Designing a minibinder for a dihydrodipicolinate synthase family protein

Look first at a tryptophan on one of the target's helices, its broad ring lying against a loop of the binder. The target is a dihydrodipicolinate synthase family protein from a Candidatus Poseidoniales archaeon, and the binder is a miniprotein of 73 residues. Every structure here is computed, and every verdict on binding is a prediction from a modeled interface, with nothing measured.

Here is the target: MCCVPPFFYRQSDEAIVEHYKAVGAAANLPLFVYNLPQATGVEITPDMMQKIQDGVPQLKGLKHSAVTFANVRAFSNMGLQCLVGNAMLMLPALTIGASGCVDGPPNVAPELWVEIWNAYNDGDIHRAEAAQEKASQVTELVRSIGLHAGTKAILSERLGIDCGAPRPPGQPITPGQRTMMQQRLNELGIGRAAVAQSGD

And here is the starting binder: GVRVADDPNEVLALDADDIEEPIVYRYDDDGEYGYFIALPGNQVILDLPFDDPDDLTEDTAERIAEAKAEIVS

Predicted complex (target, then binder):
């Protein structure tokens, strides 16, 4: 069960804080807060997060999907693990104290985002920026097809694993989309997994 | 190896140094379905959503996580 408050009916800041205190009191596990105002209608501000931290010793971190990017720094300064929810902003977020990222597009080419991580921690900003640029172009490819259909198609292409077709109302990618996808992956240097599958 | 997590915080609240094998958590929360996948040595968490909980089996998700770990190794 995720610790997201998915359906708030425009509750006060105090009511939201009391929700997280009740979750913490009911569980003896690390708490990870989802800050997703686009879905919940509620933004967890640094002031609200401080109240949660004061009342919930188990608070560990958050997924920060709010557009208020500067708050990544505030949450990091509170000692929280802040995962940015927009992987196109991974490098900027790392520079202001984010702990990493959590997002969909990295699924199709995780090596690009891992290179951002490695290059940043090596202190090589030019490598990190080059990796972020390529990762952003892969993200654009996925979204141009559709998050679910594009992810399944690219994963199937790269891994040789049947990831299933989208079910109605979702549609399979068209032959034109598949050709474009294959051309873009080639231009970006993103090939099949290079593992030779030995027989047993 | 792939470790199947029972709690999303086992994937989301990790230190990169503590991950020795891929970790997969299946979420099914109020119409939101998918997997969180953590790979060794980094804090890049893969959120793999689906339209339908039957679209991707647990075995397939584990194979995907292993293949991705191989790619990034």
């Amino acid at each position: 069960m995720c610790c997201v408050p998915p359906f708030f009916y425009r509750q006060s800041d105090e009511a939201i804080v009391e929700h997280y205190k009740a979750v913490g009191a009911a569980a003896n596990l690390p708490l990870f807060v989802y800050n997703l105002p686009q879905a919940t209608g509620v933004e967890i501000t640094p002031d609200m997060m401080q109240k949660i931290q004061d009342g919930v010793p188990q608070l560990k971190g958050l997924k920060h999907s709010a557009v208020t990017f500067a708050n990544v720094r505030a949450f990091s300064n509170m000692g929280l693990q802040c995962l940015v929810g927009n992987a196109m902003l991974m490098l900027p977020a790392l520079t202001i104290g984010a702990s990493g990222c959590v997002d969909g597009p990295p699924n199709v080419a995780p090596e690009l985002w891992v290179e951002i991580w490695n290059a940043y921690n090596d202190g090589d900003i030019h490598r990190a920026e080059a990796a972020q640029e390529k990762a952003s172009q892969v993200t654009e490819l996925v979204r141009s097809i559709g998050l679910h259909a594009g992810t399944k198609a690219i994963l199937s292409e790269r891994l040789g694993i049947d990831c299933g077709a989208p079910r109605p109302p979702g549609q399979p990618i068209t032959p034109g989309q598949r050709t474009m996808m294959q051309q873009r992956l080639n231009e970006l240097g993103i090939g099949r997994a290079a593992v030779a599958q030995s027989g047993d | 190896g792939v470790r199947v997590a029972d709690d999303p915080n086992e994937v989301l609240a990790l230190d990169a140094d503590d991950i020795e094998e891929p970790i997969v958590y299946r979420y099914d929360d109020d119409g939101e379905y998918g997997y969180f996948i953590a790979l060794p040595g980094n804090q890049v968490i893969l959120d793999l959503p689906f339209d339908d909980p039957d679209d991707l089996t647990e075995d397939t998700a584990e194979r995907i996580a292993e293949a991705k770990a191989e790619i990034v190794s």

The binder's third strand pairs with the target's backbone at Cys101 and Asp103. Its first helix lies near target Phe32, and its second runs past target Pro110 and Leu159. We compare each candidate with the baseline, the best design so far, and carry swaps forward only when they improve the prediction.

We begin with Q43F+L46K. Binder Gln43, in a loop, touches target Trp117 and makes a backbone hydrogen bond with Cys101, while binder Leu46, on the third strand, rests against target Pro106, Asn107 and Pro110. The candidate is predicted to bind far worse. The pose shifts, the phenylalanine meets target Met90, Cys101 and Trp113, and the lysine lands near target Lys63. Lost leucine packing and charge repulsion are plausible causes, though neither swap is tested alone.

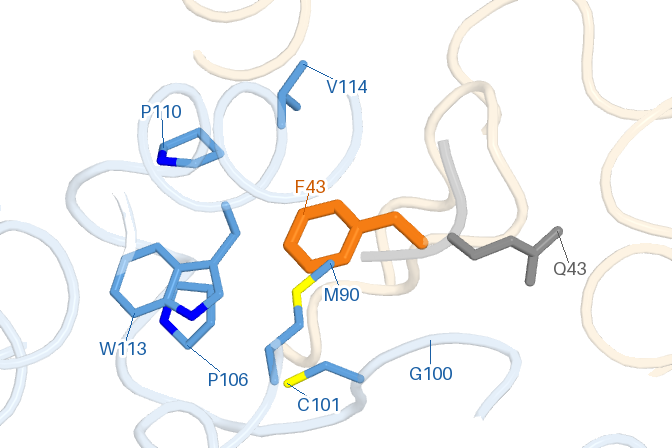
Q43F, with the old side chain gray, the new one orange, and target residues including Met90, Cys101 and Trp113 blue. Dashes in these pictures mark polar contacts in a single prediction; some don't hold up in repeat predictions, and the text doesn't count them.

I64V shortens a side chain on the binder's second helix that touches target Leu155 and Leu159. Predicted binding stays about the same. Valine keeps only Leu159, so a little of this hydrophobic contact seems dispensable.

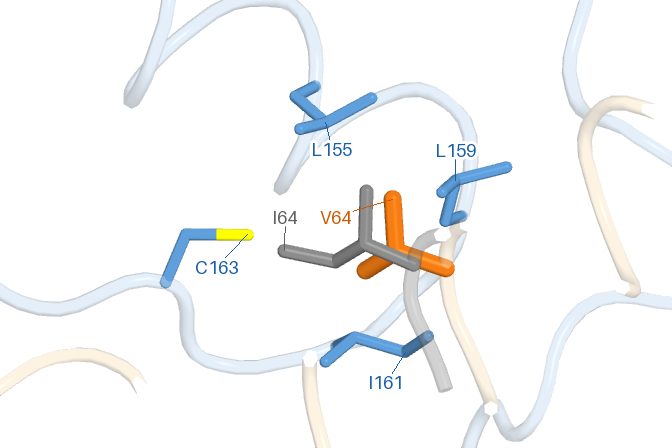
I64V beside target Leu155, Leu159, Ile161 and Cys163.

One turn along comes K68Q. The lysine hydrogen-bonds to the backbone and side chain of target Asn107 and leans on Pro110 and Leu155. This candidate is predicted to bind better and becomes the baseline. Glutamine keeps the hydrogen bonds and the Pro110 contact, perhaps satisfying Asn107 without the cost of holding a charge beside nonpolar residues.

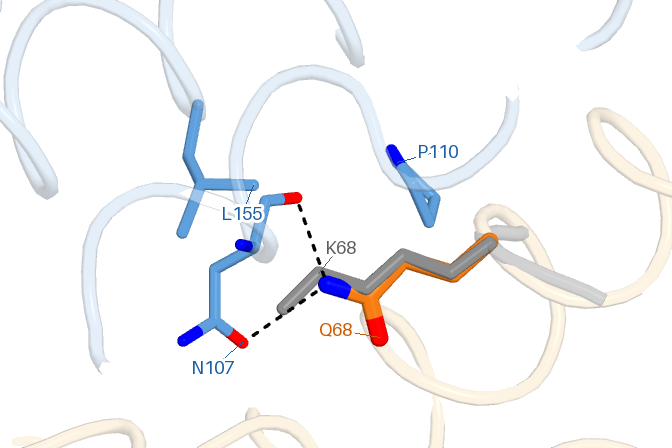
K68Q with target Asn107, Pro110 and Leu155.

Now take I37V+D47M. Binder Ile37, on the second strand, grazes target Asn107, and binder Asp47, on the third, forms a salt bridge with target Lys63 and backbone hydrogen bonds with Asp103 and Asn107. The prediction hardly moves. Valine has no lasting contact, and methionine gives up the salt bridge but keeps the backbone bonds, which may be what matters here.

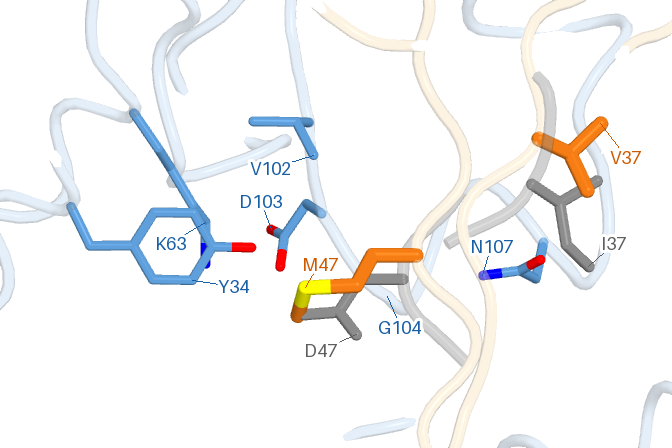
I37V+D47M near target Lys63, Asp103 and Asn107.

D15F+I64F replaces a loop aspartate with no regular partner and the isoleucine that now touches target Leu155, Leu159 and Ile161. The pair is predicted to bind far worse. Binder Phe15 finds target Phe32, Leu83 and Ser99, but binder Phe64 exchanges the isoleucine's partners for target Cys163. The ring may fit that patch poorly, though either swap could be responsible.

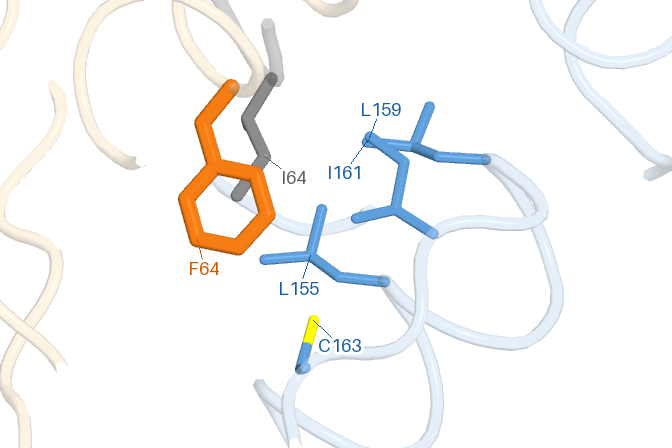
I64F among target Leu155, Leu159, Ile161 and Cys163.

With N42T we change a loop residue lying against target Val114. The candidate is predicted to bind about as well as the baseline. Threonine touches the same valine, suggesting that either small polar side chain will serve.

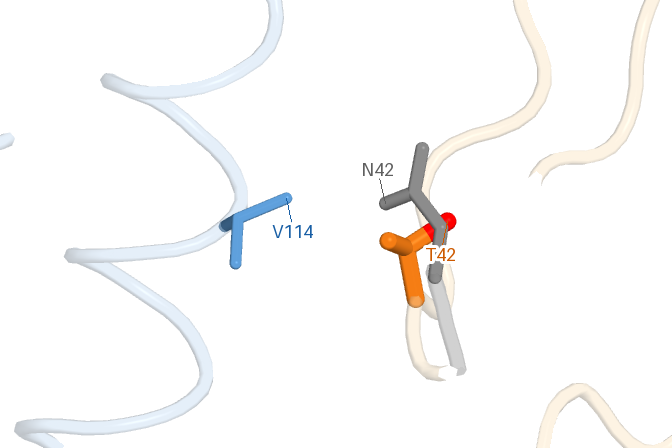
N42T next to target Val114.

On the binder's first helix, L12V trims a leucine that meets target Phe32. There is no real change in predicted binding. Valine still reaches the ring, which probably explains the tolerance.

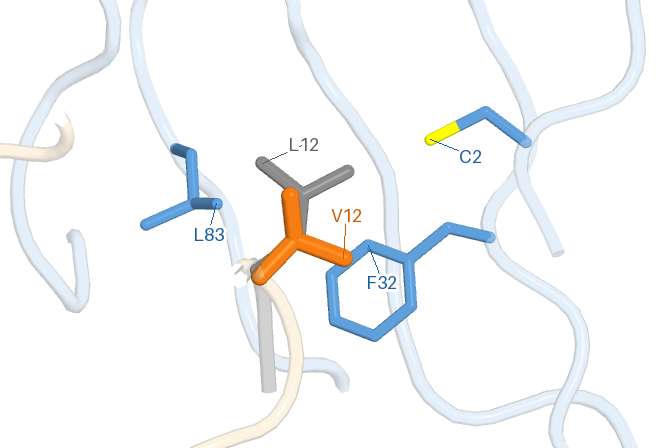
L12V with target Cys2, Phe32 and Leu83.

Consider P8Y+I64N. Binder Pro8, on the first helix, has no persistent contact in this baseline, while binder Ile64 sits against target Leu155, Leu159 and Ile161. This version is predicted to bind worse. Tyrosine reaches target Met1 and Cys2, but asparagine only brushes Leu159 and Ile161. A polar amide likely suits that greasy surface poorly, although the tyrosine may share the blame.

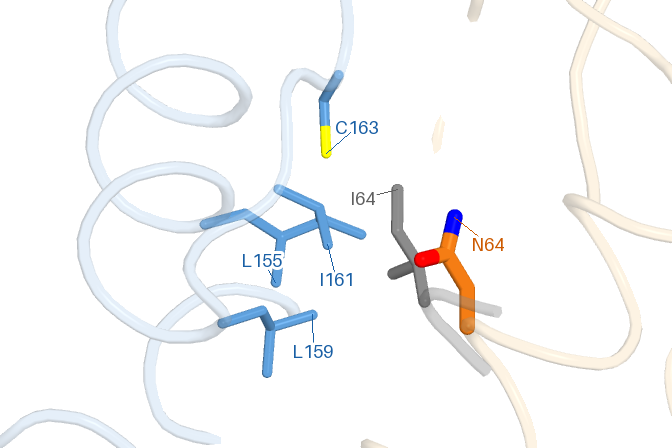
I64N facing target Leu155, Leu159, Ile161 and Cys163.

L48F enlarges a third-strand residue that touches target Asn107. Predicted binding comes out level with the baseline. The ring adds target Thr151, Lys152 and Leu155, while binder Val44 loses target Cys101 and Pro106, so gains and losses may cancel.

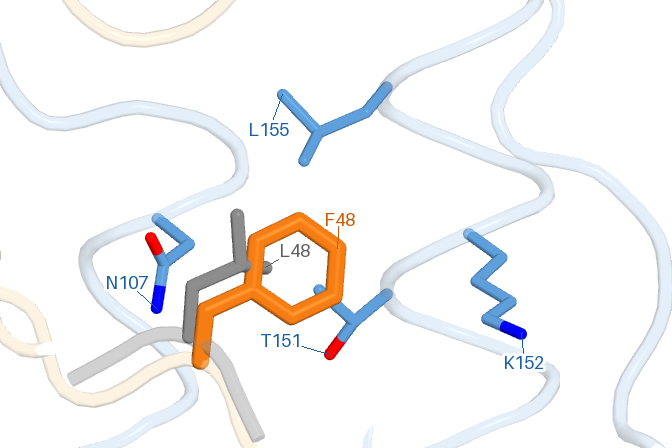
L48F amid target Asn107, Thr151, Lys152 and Leu155.

A13P+L39M alters loop residues, the alanine touching target Phe32 and the leucine touching target Pro110. The result is predicted to bind much as before. Proline adds target Lys60, whereas methionine only skims Pro110 and Val114. The effects could be small, or they could offset each other.

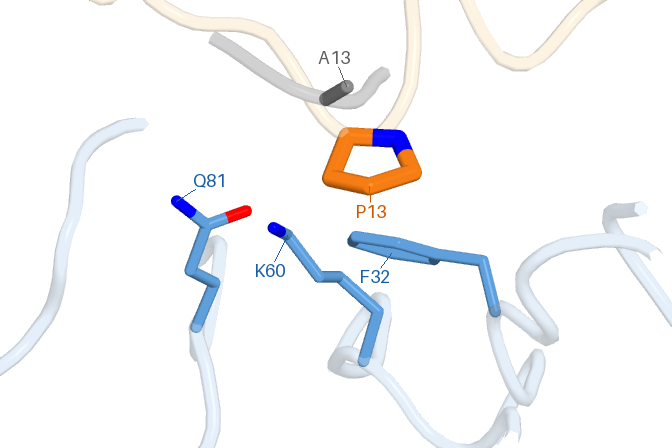
A13P beside target Phe32, Lys60 and Gln81.

In Q43P, the outgoing glutamine lies against target Trp117. The prediction is essentially unchanged. Proline keeps that contact and makes a backbone hydrogen bond with target Cys101. It has no backbone hydrogen to donate, but its carbonyl can accept one, which may be enough here.

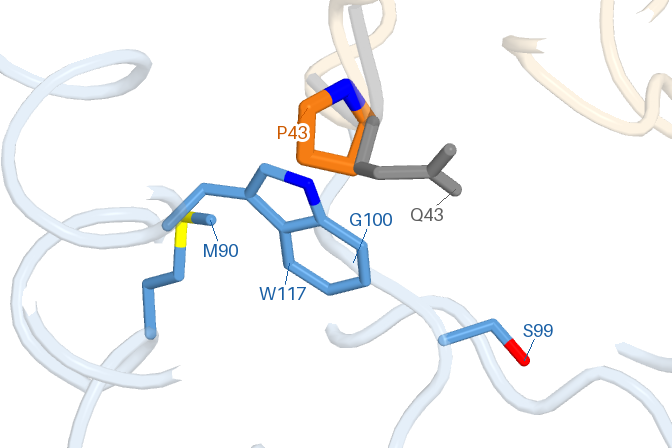
Q43P with target Met90, Ser99, Gly100 and Trp117.

D52K reverses the charge of a loop residue touching target Arg167. The candidate is predicted to bind neither better nor worse. Lysine finds no stable partner, so the arginine contact appears to contribute little.

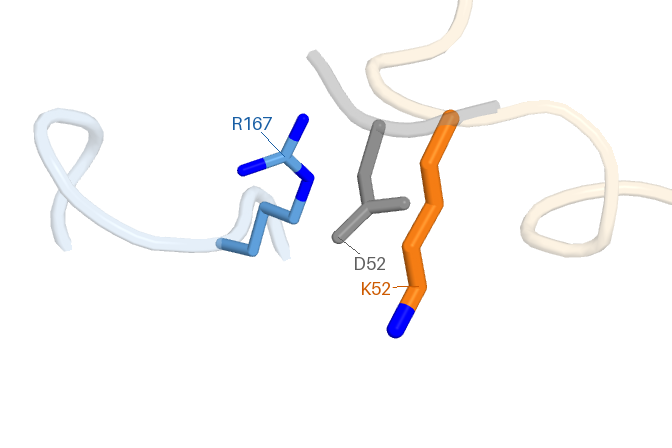
D52K near target Arg167.

L14E puts an acid in place of a loop leucine that has no consistent contact with the target. Predicted binding holds steady. Glutamate has none either, which presumably leaves its chemistry with little to influence.

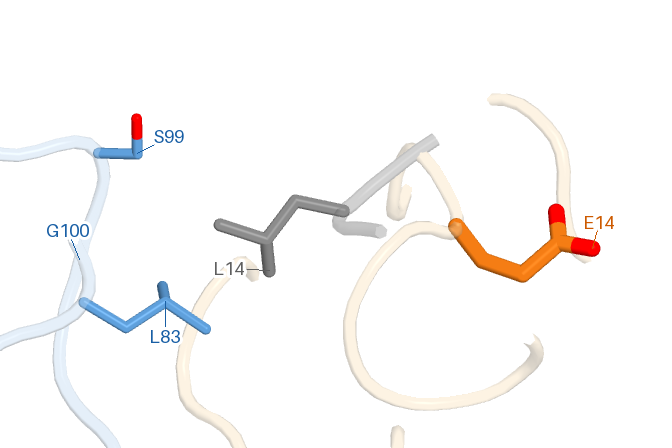
L14E with target Leu83, Ser99 and Gly100.

L14I+Q68R changes that same leucine along with the glutamine that hydrogen-bonds to target Asn107 and touches Pro110. Here the design is predicted to bind far worse. Isoleucine stays out of the interface. Arginine touches both target residues and bonds to the Asn107 side chain, but loses the bond to its backbone. Since binder position 14 tolerates glutamate, suspicion falls on the arginine's bulk and charge, though that swap is not isolated.

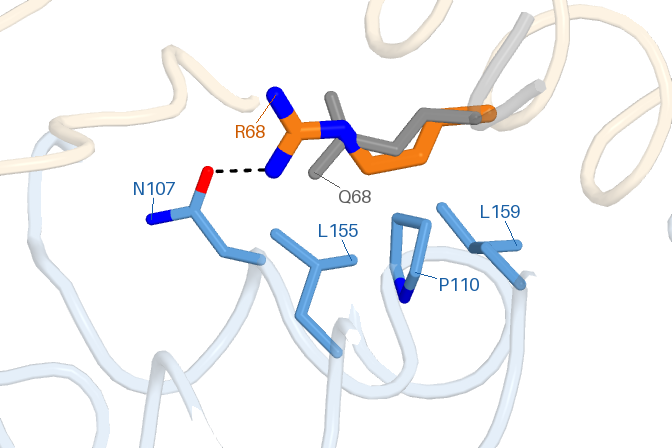
Q68R among target Asn107, Pro110, Leu155 and Leu159.

Back on the first helix, P8I replaces the proline that lacks a steady partner. We see about the same predicted binding. Isoleucine merely grazes target Tyr34, apparently adding little. Elsewhere, binder Asp47 loses its salt bridge to target Lys63, another hint that this bridge is optional.

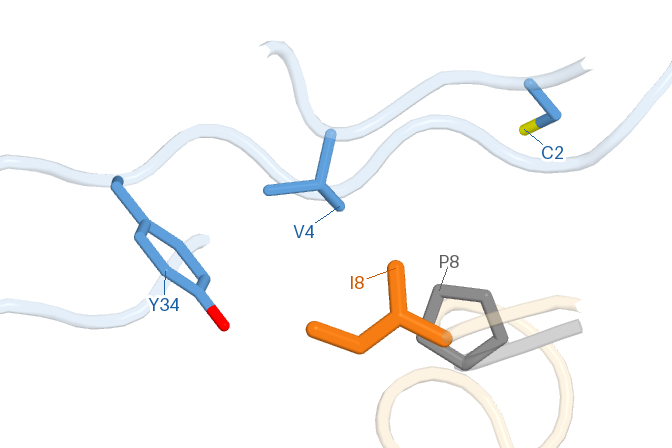
P8I near target Cys2, Val4 and Tyr34.

N9D+P49E introduces acids at separate sites. Binder Asn9, on the first helix, hydrogen-bonds to the backbone of target Pro30, and binder Pro49, on the third strand, touches target His148. The candidate is predicted to bind better, so both swaps join K68Q in the baseline. Aspartate touches Pro30 without the hydrogen bond, and glutamate stays against His148. These contacts do not explain the gain, and we cannot credit either swap alone.

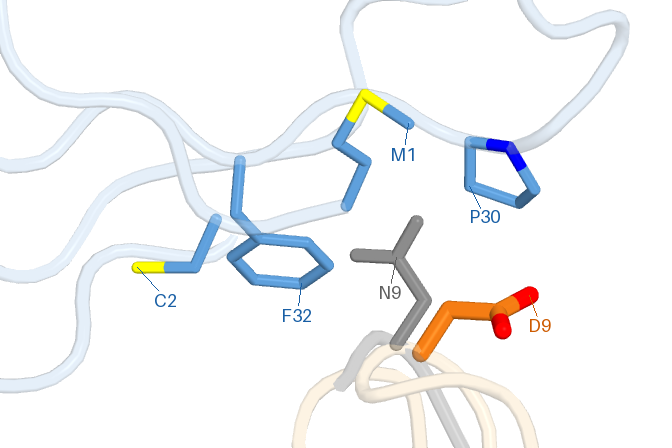
N9D with target Met1, Cys2, Pro30 and Phe32.

L39A cuts back a loop leucine that now only brushes target Pro110. Against the new baseline, it is predicted to bind worse. Alanine makes no lasting contact. So faint a loss hardly accounts for the result, and the leucine may also help support the binder's own loop.

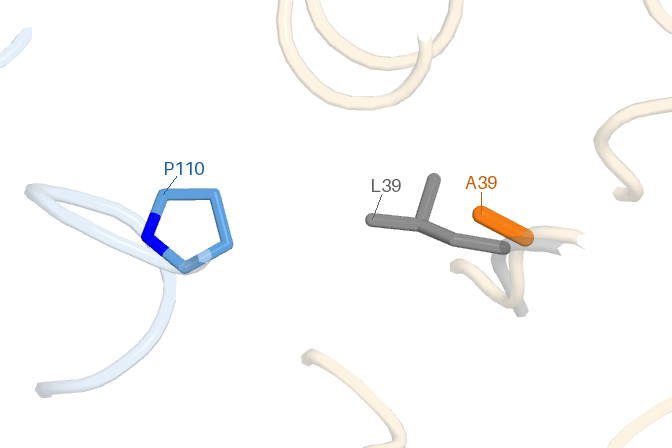
L39A beside target Pro110.

In P8A+T60L, the proline now touches target Met1, and the threonine, on the second helix, lightly meets target Ile161 and Asp162. The pair leaves predicted binding about where it is. Alanine skims target Cys2, and leucine skims Ile161, Asp162 and Cys163, suggesting that both positions are peripheral.

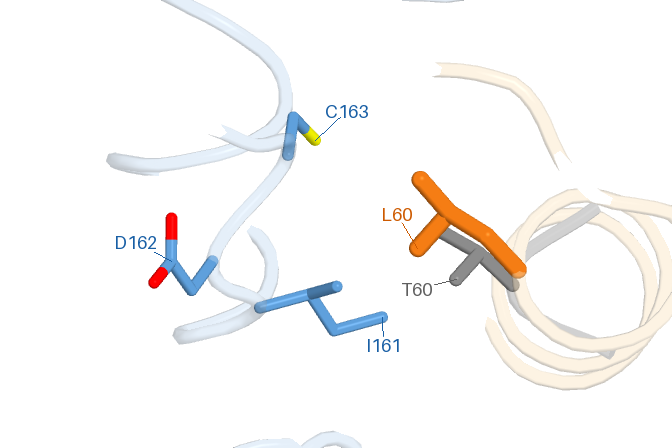
T60L near target Ile161, Asp162 and Cys163.

The best design overall therefore carries N9D+P49E+K68Q, and it is predicted to bind far better than the starting binder.

Its sequence is: GVRVADDPDEVLALDADDIEEPIVYRYDDDGEYGYFIALPGNQVILDLEFDDPDDLTEDTAERIAEAQAEIVS

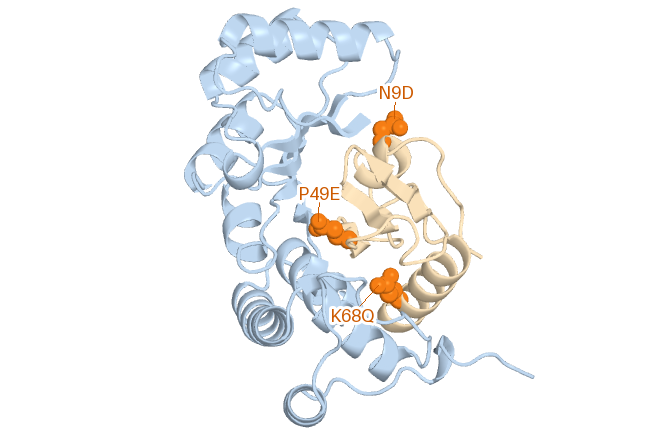
The whole final complex, with the target pale blue, the binder pale orange, and the side chains changed by N9D+P49E+K68Q as orange spheres.

So what does this target want? The predictions favor a binder whose residues 43 to 47 make backbone hydrogen bonds to target Cys101, Asp103 and Asn107, with nonpolar side chains at 44 to 46 and the preceding loop against target Trp117. They favor a neutral glutamine at binder position 68, bonding to both the backbone and the side chain of target Asn107. Aliphatic residues suit the flanks: isoleucine or valine at binder 64 against target Leu159, and leucine or valine at binder 12 against target Phe32. Acids at binder 9 and 49 are favored as a pair, for reasons that remain unclear.

The predictions argue against a positive charge at binder 68 and against shrinking binder Leu39 to alanine. More tentatively, because the evidence comes from paired swaps, they discourage lysine at binder 46 and an aromatic or polar residue at binder 64. The charges of binder Asp47 and Asp52 look negotiable, so the features to preserve first are the strand pairing, the hydrophobic fit around it, and the hydrogen bonds to target Asn107.